The starting design is an antibody Fv set against a helical patch and neighbouring loops of a glutaredoxin family protein from Spirulina subsalsa.

Target: MKLIFYHKPGCHLCETLAEKLAQLPNLSLELEMRDITTRADWFAAYEYEIPVIAQIVEGEEVVLPRLSPRLPIQQIERMLKKTLRM

Starting design: VH: QVQLVQSGAEVKKPGSSVKVSCKASGGSFSTHPISWVRQAPGQGLEWMGGILALFDKANYAQKFQGRVTITADESTSTAYMELSSLRSEDTAVYYCARDDSDQGVRGFAVWGKGTTVTVSS VL: QSVLTQPPSVSAAPGQKVTISCSGSSSNIAKGRVSWYQQLPGTAPKLLIYDDDLRPSGIPDRFSGSKSGTSATLGITGLQTGDEADYYCGTFYKPLVGTDVFGGGTKLTVL

A model of the two together, with the target as the first chain:
Amino acid sequence: MKLIFYHKPGCHLCETLAEKLAQLPNLSLELEMRDITTRADWFAAYEYEIPVIAQIVEGEEVVLPRLSPRLPIQQIERMLKKTLRM
Amino acid sequence: QVQLVQSGAEVKKPGSSVKVSCKASGGSFSTHPISWVRQAPGQGLEWMGGILALFDKANYAQKFQGRVTITADESTSTAYMELSSLRSEDTAVYYCARDDSDQGVRGFAVWGKGTTVTVSS
Amino acid sequence: QSVLTQPPSVSAAPGQKVTISCSGSSSNIAKGRVSWYQQLPGTAPKLLIYDDDLRPSGIPDRFSGSKSGTSATLGITGLQTGDEADYYCGTFYKPLVGTDVFGGGTKLTVL
Repeated sequence: MKLIFYHKPGCHLCETLAEKLAQLPNLSLELEMRDITTRADWFAAYEYEIPVIAQIVEGEEVVLPRLSPRLPIQQIERMLKKTLRM
Repeated sequence: QVQLVQSGAEVKKPGSSVKVSCKASGGSFSTHPISWVRQAPGQGLEWMGGILALFDKANYAQKFQGRVTITADESTSTAYMELSSLRSEDTAVYYCARDDSDQGVRGFAVWGKGTTVTVSS
Repeated sequence: QSVLTQPPSVSAAPGQKVTISCSGSSSNIAKGRVSWYQQLPGTAPKLLIYDDDLRPSGIPDRFSGSKSGTSATLGITGLQTGDEADYYCGTFYKPLVGTDVFGGGTKLTVL
């Protein structure tokens, strides 16, 4: 499953969420990492929203409901399973 | 922790201009917008504008459009606010401020101590 | 000239609770992130509340924030004489693509 992950260097919440996503027991995720400091349009959209996860659905980038990095891994997985288009 | 260190007090004549500096230390500079906020004596806080040094992008409050210029120098980690055509009403304390978005804080978490600008004849 | 309206002053006795209102609109408070600032005499403002109701580290839990529709409220319980200050609400939007605004401020007197 391929997801887009918007982040920036120094965002410790971004680091925590990315680590938890790598540890999901029943989902295999491929994260496309997008550093918002490399693109002005990403920065303008997401500077106060990161970490942001999106999925390409029928050629459209769809931002997923917010996942708190503070949630346990199992809860993050349950929320993802409800939202992802597999 | 990031700190914002501002330039010293200024006394100016009407019609002149002033340039206030705001140096960031102890943290990243270019990836956090720096805002300028002023406060006239006995008055409230007034947002003037801000800059993101990373993309050299500035934005200004409509009231100050045309009189204020906000710039940044990445090599010295310093933002500047220049206000031209000074009037007595521009007598105020001028603050710089920024977020602490690295810790998820989405408000003006860090403030300089302020620069007093007095415009008198 | 502020589009955010606060009462000019409030007062209460030590140990009491006080609330400070901030009235705005659908274009600012309803859409934006509300923040609150304390300004002690002769000092720079200090962030008390961000994202409507969150406290930065070091702010005691007797300070609280809430938002409903186009209005926001700062609550202070267990008032201390050291809380005597000016208090500002503000929106923290996207400062480079939108307009941040402050309320006119509220002077809190502890009597």

All structures and outcomes here are computed predictions, untested by experiment. H: and L: mark the binder's heavy and light chains, each numbered sequentially; target residues have no prefix.

H:L52, H:L54 and H:F55 gather around the target's F43, while H:D99, H:S101, H:R106, L:F92 and L:P95 surround Y48. Salt bridges join H:D102 to K8 and L:R33 to E49. Each round modifies the incumbent, the best design so far, and only a superior variant replaces it.

## Round 1

Problem: What do H:T31->D, H:P33->A and H:G104->Y do?

Solution: The variant scores above the start and becomes the incumbent. Where glycine only grazed L13, H:Y104 lies against L13, Y48 and I50 and hydrogen-bonds to the I50 backbone. H:D31 trades T37 for F43 and a K8 salt bridge, while H:A33 gives up faint contacts. H:R106 gains a salt bridge to E49, though hydrogen bonds to K8 and H12 disappear elsewhere. Added packing and charge pairing probably help, but no substitution is isolated.

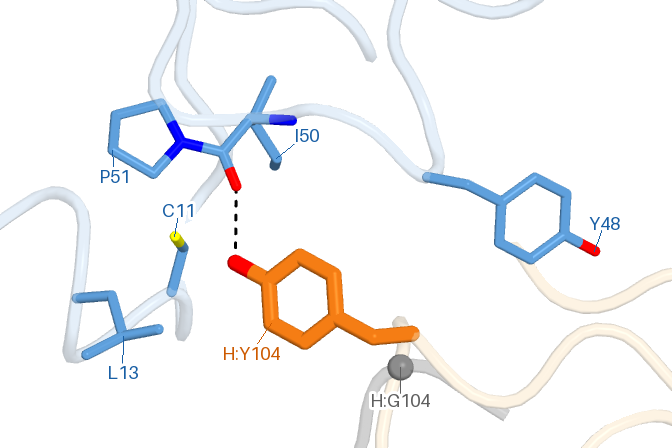
H:G104->Y, with the old residue gray, the new orange, and target L13, Y48 and I50 blue. Throughout, dashed lines are the polar contacts of just the one model drawn; only those that persist from model to model count as bonds in the text.

## Round 2

Problem: How do H:Y104->F and H:R106->M fare?

Solution: They score far below the incumbent, with no reliable binding pose. Phenylalanine lacks the hydroxyl that may bond to I50, and methionine cannot form the E49 salt bridge. Either loss could be responsible.

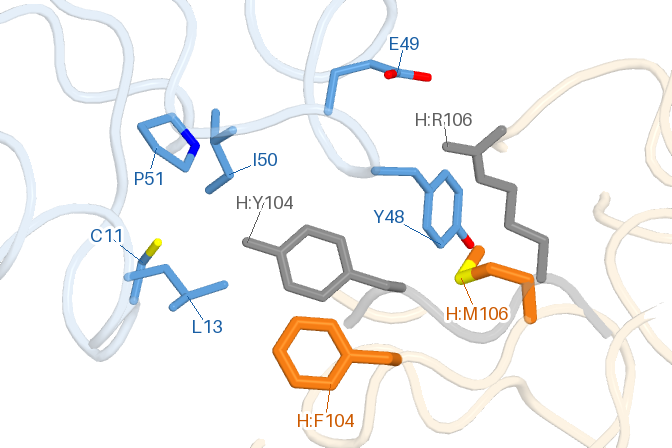
H:Y104->F and H:R106->M on the earlier pose, near Y48, E49 and I50.

## Round 3

Problem: What follows from L:P95->G alone?

Solution: It is superior by the score and is kept. Proline only brushed Y48, and glycine brushes A44 and E47. The gains lie elsewhere: L:L96 meets F43, L:K94 pairs with E49, and H:S101 rests on E47. A more flexible backbone may let the interface settle.

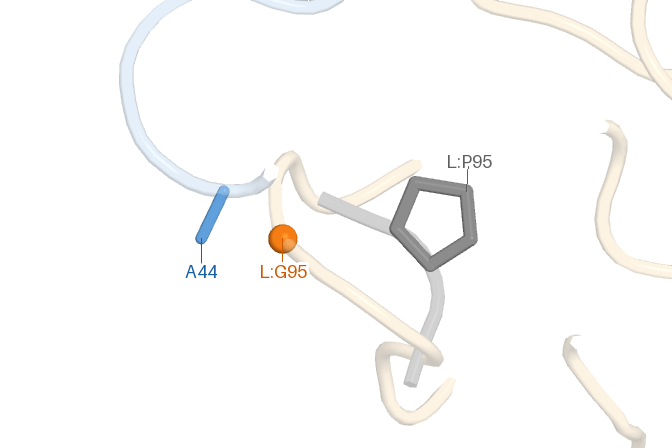
L:P95->G beside target A44.

## Round 4

Problem: Where do H:D99->G and H:V105->I leave the design?

Solution: It scores above the incumbent, so both carry forward. H:D99 hydrogen-bonded to Y48 but sat near the negative E47. Glycine gives up the bond and removes the like charge, plausibly a net benefit. H:I105, like the valine, scarcely reaches Y48.

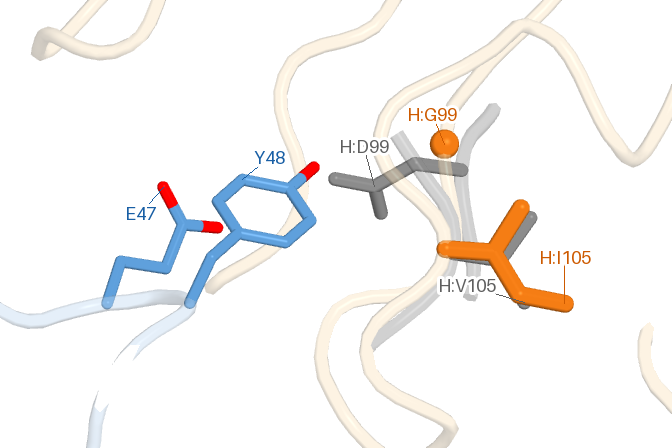
H:D99->G and H:V105->I near E47 and Y48.

## Round 5

Problem: What comes of H:S101->P, L:Y93->L and L:D100->T?

Solution: The score is about level, and the incumbent stays. Proline loses serine's hydrogen bond to E47 but still rests on E47 and Y48, and L:K94 picks up A45. Neither substituted light-chain position has steady target contact, before or after.

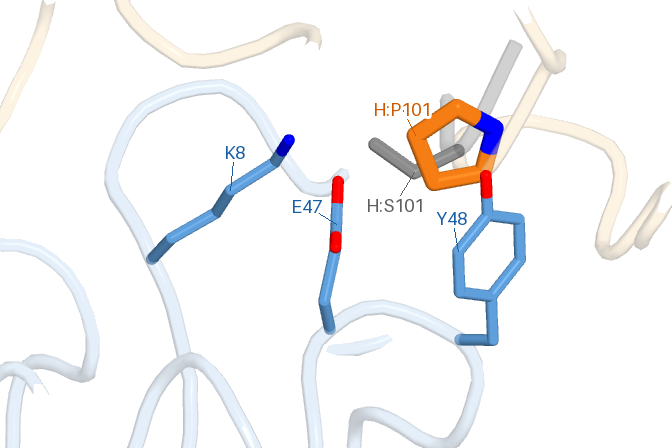
H:S101->P with K8, E47 and Y48.

## Round 6

Problem: What if H:S101->P and L:Y93->L come with H:D102->E and L:R33->Y?

Solution: This set is superior by the score, and all four are adopted. H:E102 keeps the K8 salt bridge, H:P101 stays against E47 and Y48, and neither substituted light-chain position holds the target. H:Y104 adds contact with E49, and L:K94 with A45. Comparison with round 5 points tentatively to H:E102, with its longer reach, or L:Y33.

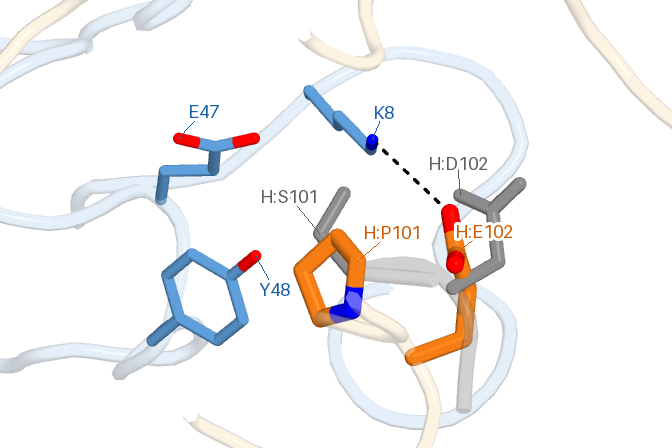
H:S101->P and H:D102->E near K8, E47 and Y48.

## Round 7

Problem: How do H:L52->A, H:G99->E and H:Y104->L compare?

Solution: They are far inferior by the score, and the binder cannot be placed with confidence. Alanine shortens a side chain that covered F43, glutamate may restore repulsion with E47, and leucine lacks tyrosine's ring and hydroxyl. Any of these could contribute.

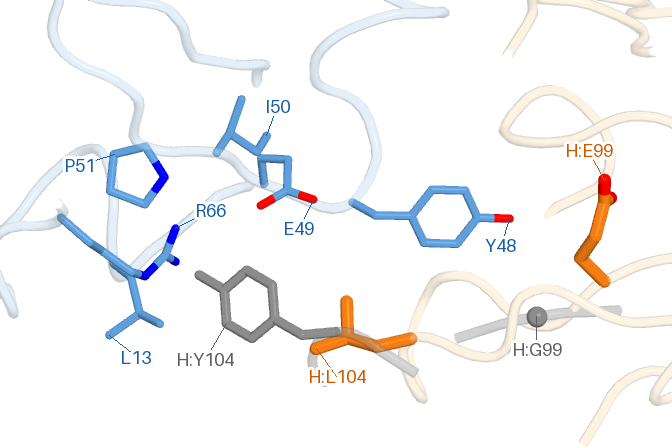
H:Y104->L and H:G99->E with L13, Y48 and I50.

## Round 8

Problem: What happens with H:E102->Q, L:G95->I and L:L96->I?

Solution: The variant scores far below the incumbent. Neutral glutamine loses the K8 salt bridge, L:I96 loses leucine's hold on A40, F43 and A44, and L:I95 finds no steady contact. Besides the missing charge, two side chains branching near the backbone may distort the light-chain loop.

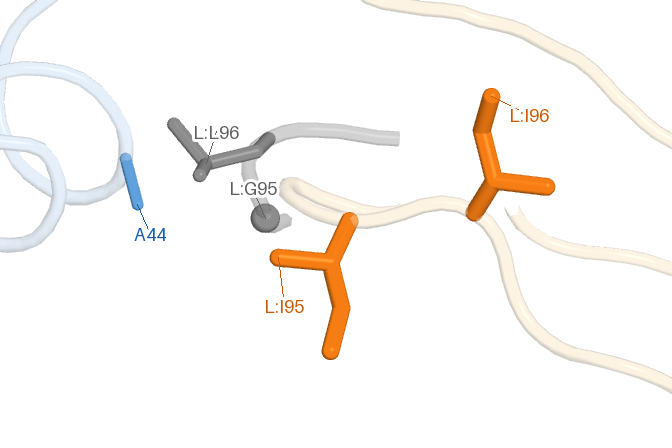
L:L96->I and L:G95->I beside A44.

## Round 9

Problem: What does H:R106->Y do by itself?

Solution: By the score it is greatly inferior, and no dependable pose emerges. Arginine lay against Y48 and paired with E49. Tyrosine offers a packing surface without a positive charge, suggesting that the salt bridge matters.

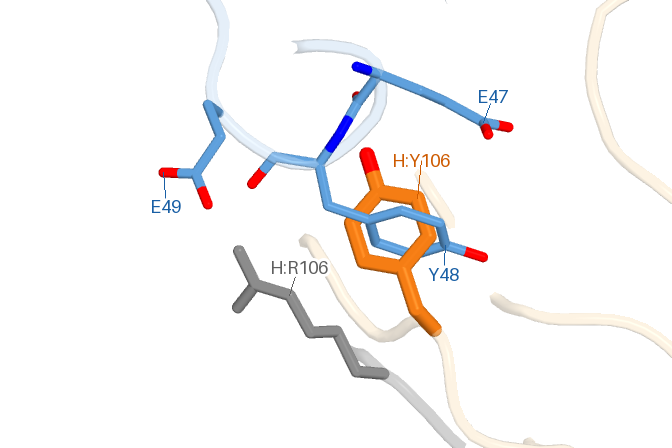
H:R106->Y on the earlier pose, near E47, Y48 and E49.

## Round 10

Problem: How about H:D31->Y, H:R106->F, L:G95->S and L:L96->W?

Solution: Together they score far below the incumbent, leaving the pose uncertain. Charged partners for K8 and E49 are removed, and tryptophan may crowd leucine's place on the helix. Serine's effect near A44 cannot be separated out.

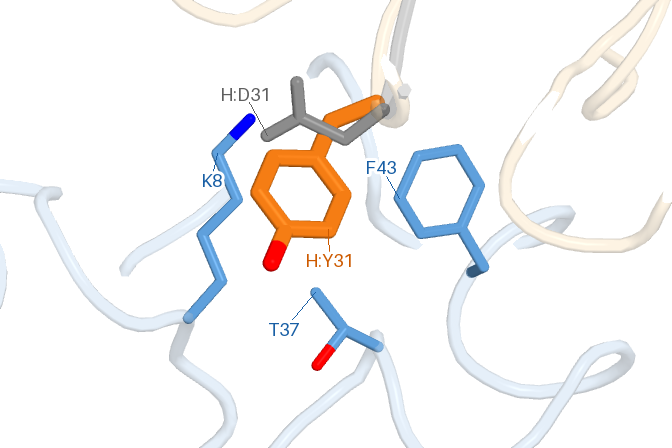
H:D31->Y on the earlier pose, with K8, T37 and F43.

## Round 11

Problem: What is the effect of H:R106->I?

Solution: The score falls far below the incumbent's, without a trustworthy pose. Isoleucine cannot pair with E49, so a hydrophobic group beside Y48 seems insufficient, whether aliphatic or aromatic.

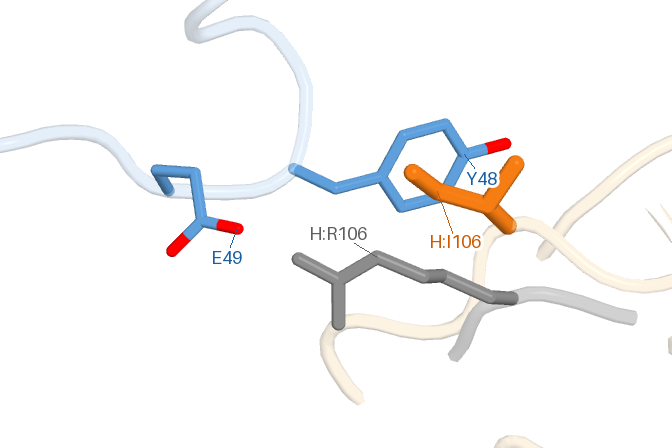
H:R106->I on the earlier pose, beside Y48 and E49.

## Round 12

Problem: What results from H:E102->R, H:I105->D, L:F92->W and L:L96->I?

Solution: The combination is far inferior by the score, and its placement is unresolved. Arginine would face K8 with a like charge, and aspartate adds an acid near the target's acidic loop. The light-chain substitutions may disturb packing on Y48 and the helix.

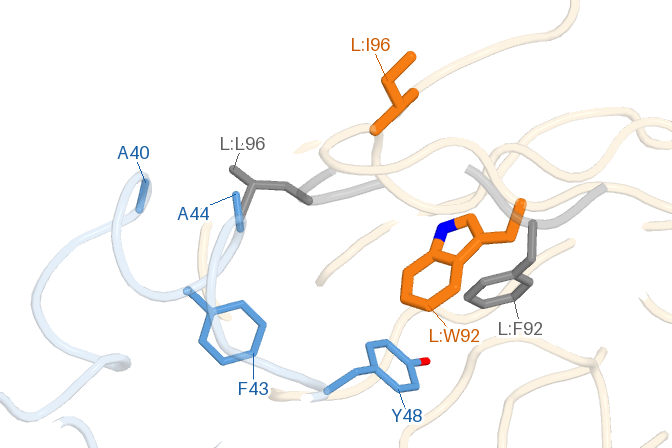
L:L96->I and L:F92->W on the earlier pose, with A40, F43, A44 and Y48.

## Round 13

Problem: Where do H:P101->S and H:Y104->R land?

Solution: They score below the incumbent. Serine keeps E47 and Y48 and adds a hydrogen bond to K8. H:R104 bonds to the E49 and I50 backbone but leaves L13 and approaches the positive R66. Lost packing and repulsion probably outweigh the added bonds.

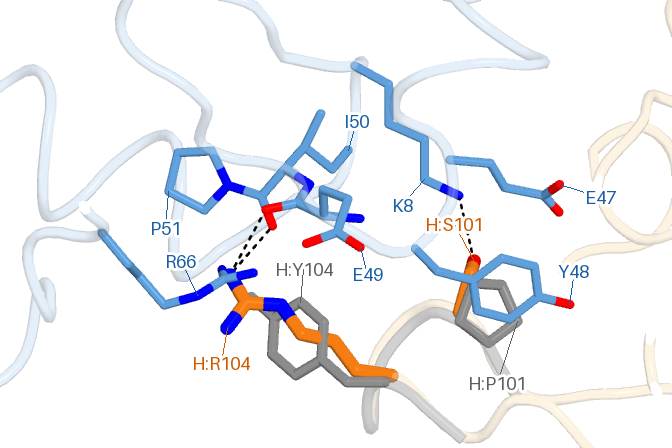
H:Y104->R and H:P101->S with K8, Y48, I50 and R66.

## Round 14

Problem: What do H:L54->Y, H:D100->N and H:Y104->F bring?

Solution: They score far below the incumbent and yield no credible pose. Tyrosine may be too bulky for leucine's spot on T37 and F43, and phenylalanine may forfeit the I50 bond. H:D100 only skimmed Y48, so its role is unclear.

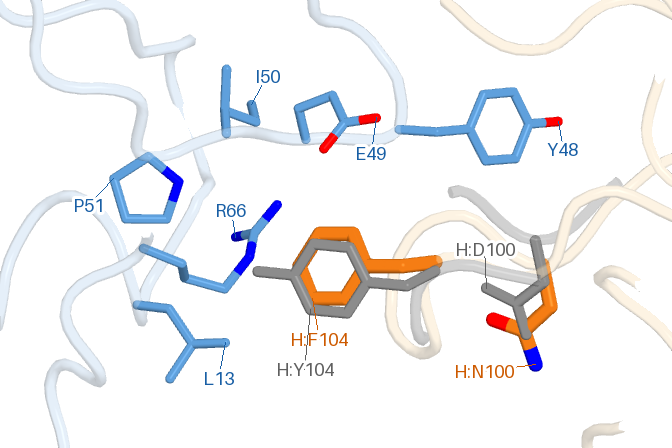
H:Y104->F and H:D100->N on the earlier pose, near L13, Y48 and I50.

## Round 15

Problem: How does the design respond to H:D31->S, H:Y104->F and L:K94->F?

Solution: It is far inferior by the score, with no settled pose. Serine cannot keep the K8 salt bridge, and the I50 and A45 contacts are at risk. All three H:F104 variants fare badly, implicating the hydroxyl, though each carries other substitutions.

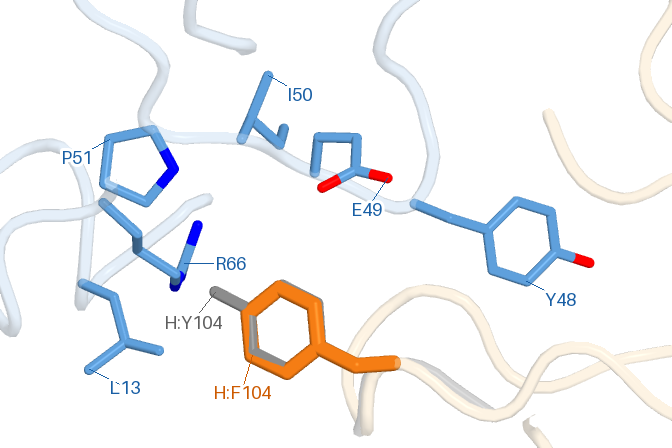
H:Y104->F with L13, Y48, E49 and I50.

## Round 16

Problem: What about H:L52->M and H:L54->M?

Solution: The pair scores below the incumbent. Both methionines keep the leucines' contacts, with F43 and, for H:M54, T37, while L:L96 slips off A40. The contacts explain little; methionine's greater flexibility may make the fit less snug.

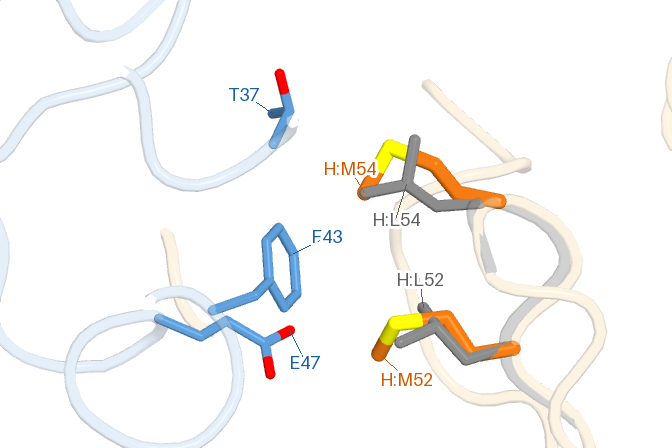
H:L54->M and H:L52->M near T37 and F43.

## Round 17

Problem: How does H:R106->E turn out?

Solution: It scores far below the incumbent, and no pose is convincing. Replacing arginine's salt bridge with an acid beside E49 would likely turn attraction into repulsion.

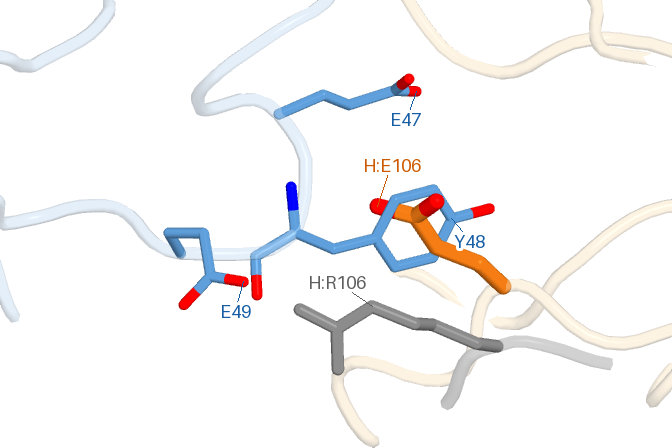
H:R106->E on the earlier pose, with E47, Y48 and E49.

## What the target wants

The best design is the incumbent from round 6, which also carries the substitutions of rounds 1, 3 and 4. It scores far above the start, and its interface is confidently predicted.

Final design: VH: QVQLVQSGAEVKKPGSSVKVSCKASGGSFSDHAISWVRQAPGQGLEWMGGILALFDKANYAQKFQGRVTITADESTSTAYMELSSLRSEDTAVYYCARGDPEQYIRGFAVWGKGTTVTVSS VL: QSVLTQPPSVSAAPGQKVTISCSGSSSNIAKGYVSWYQQLPGTAPKLLIYDDDLRPSGIPDRFSGSKSGTSATLGITGLQTGDEADYYCGTFLKGLVGTDVFGGGTKLTVL

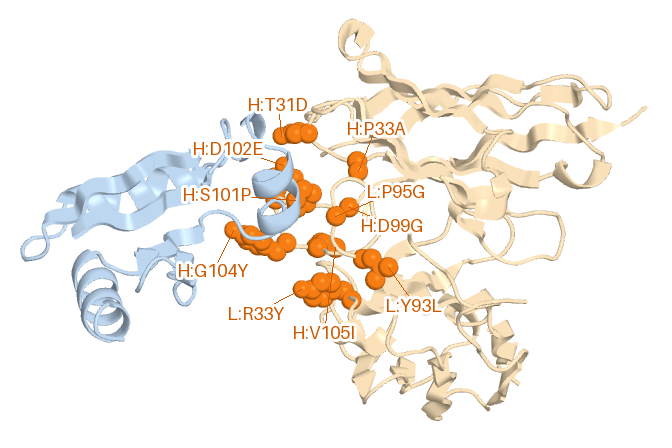
The final complex, with the target pale blue, the binder pale orange, and side chains that differ from the start as orange spheres.

The predictions favor a binder that surrounds Y48 and matches the nearby charges. The clearest preference is arginine at H:106, against Y48 and paired with E49: tyrosine, isoleucine and glutamate each score far lower on their own. Evidence from combined substitutions supports acids at H:31 and H:102 for K8, and tyrosine at H:104 to reach L13, Y48 and the I50 backbone. H:P101 and L:F92 complete the packing around Y48.

On the helical patch, the predictions favor hydrophobic cover for F43 from H:L52, H:L54, H:F55 and L:L96, with L:K94 against A45 and a flexible glycine at L:95.

They argue against acids at H:99 or H:106, positive charges facing K8 or R66, removing the H:Y104 hydroxyl, and reshaping the leucines on F43, although most of these changes are seen only in combination.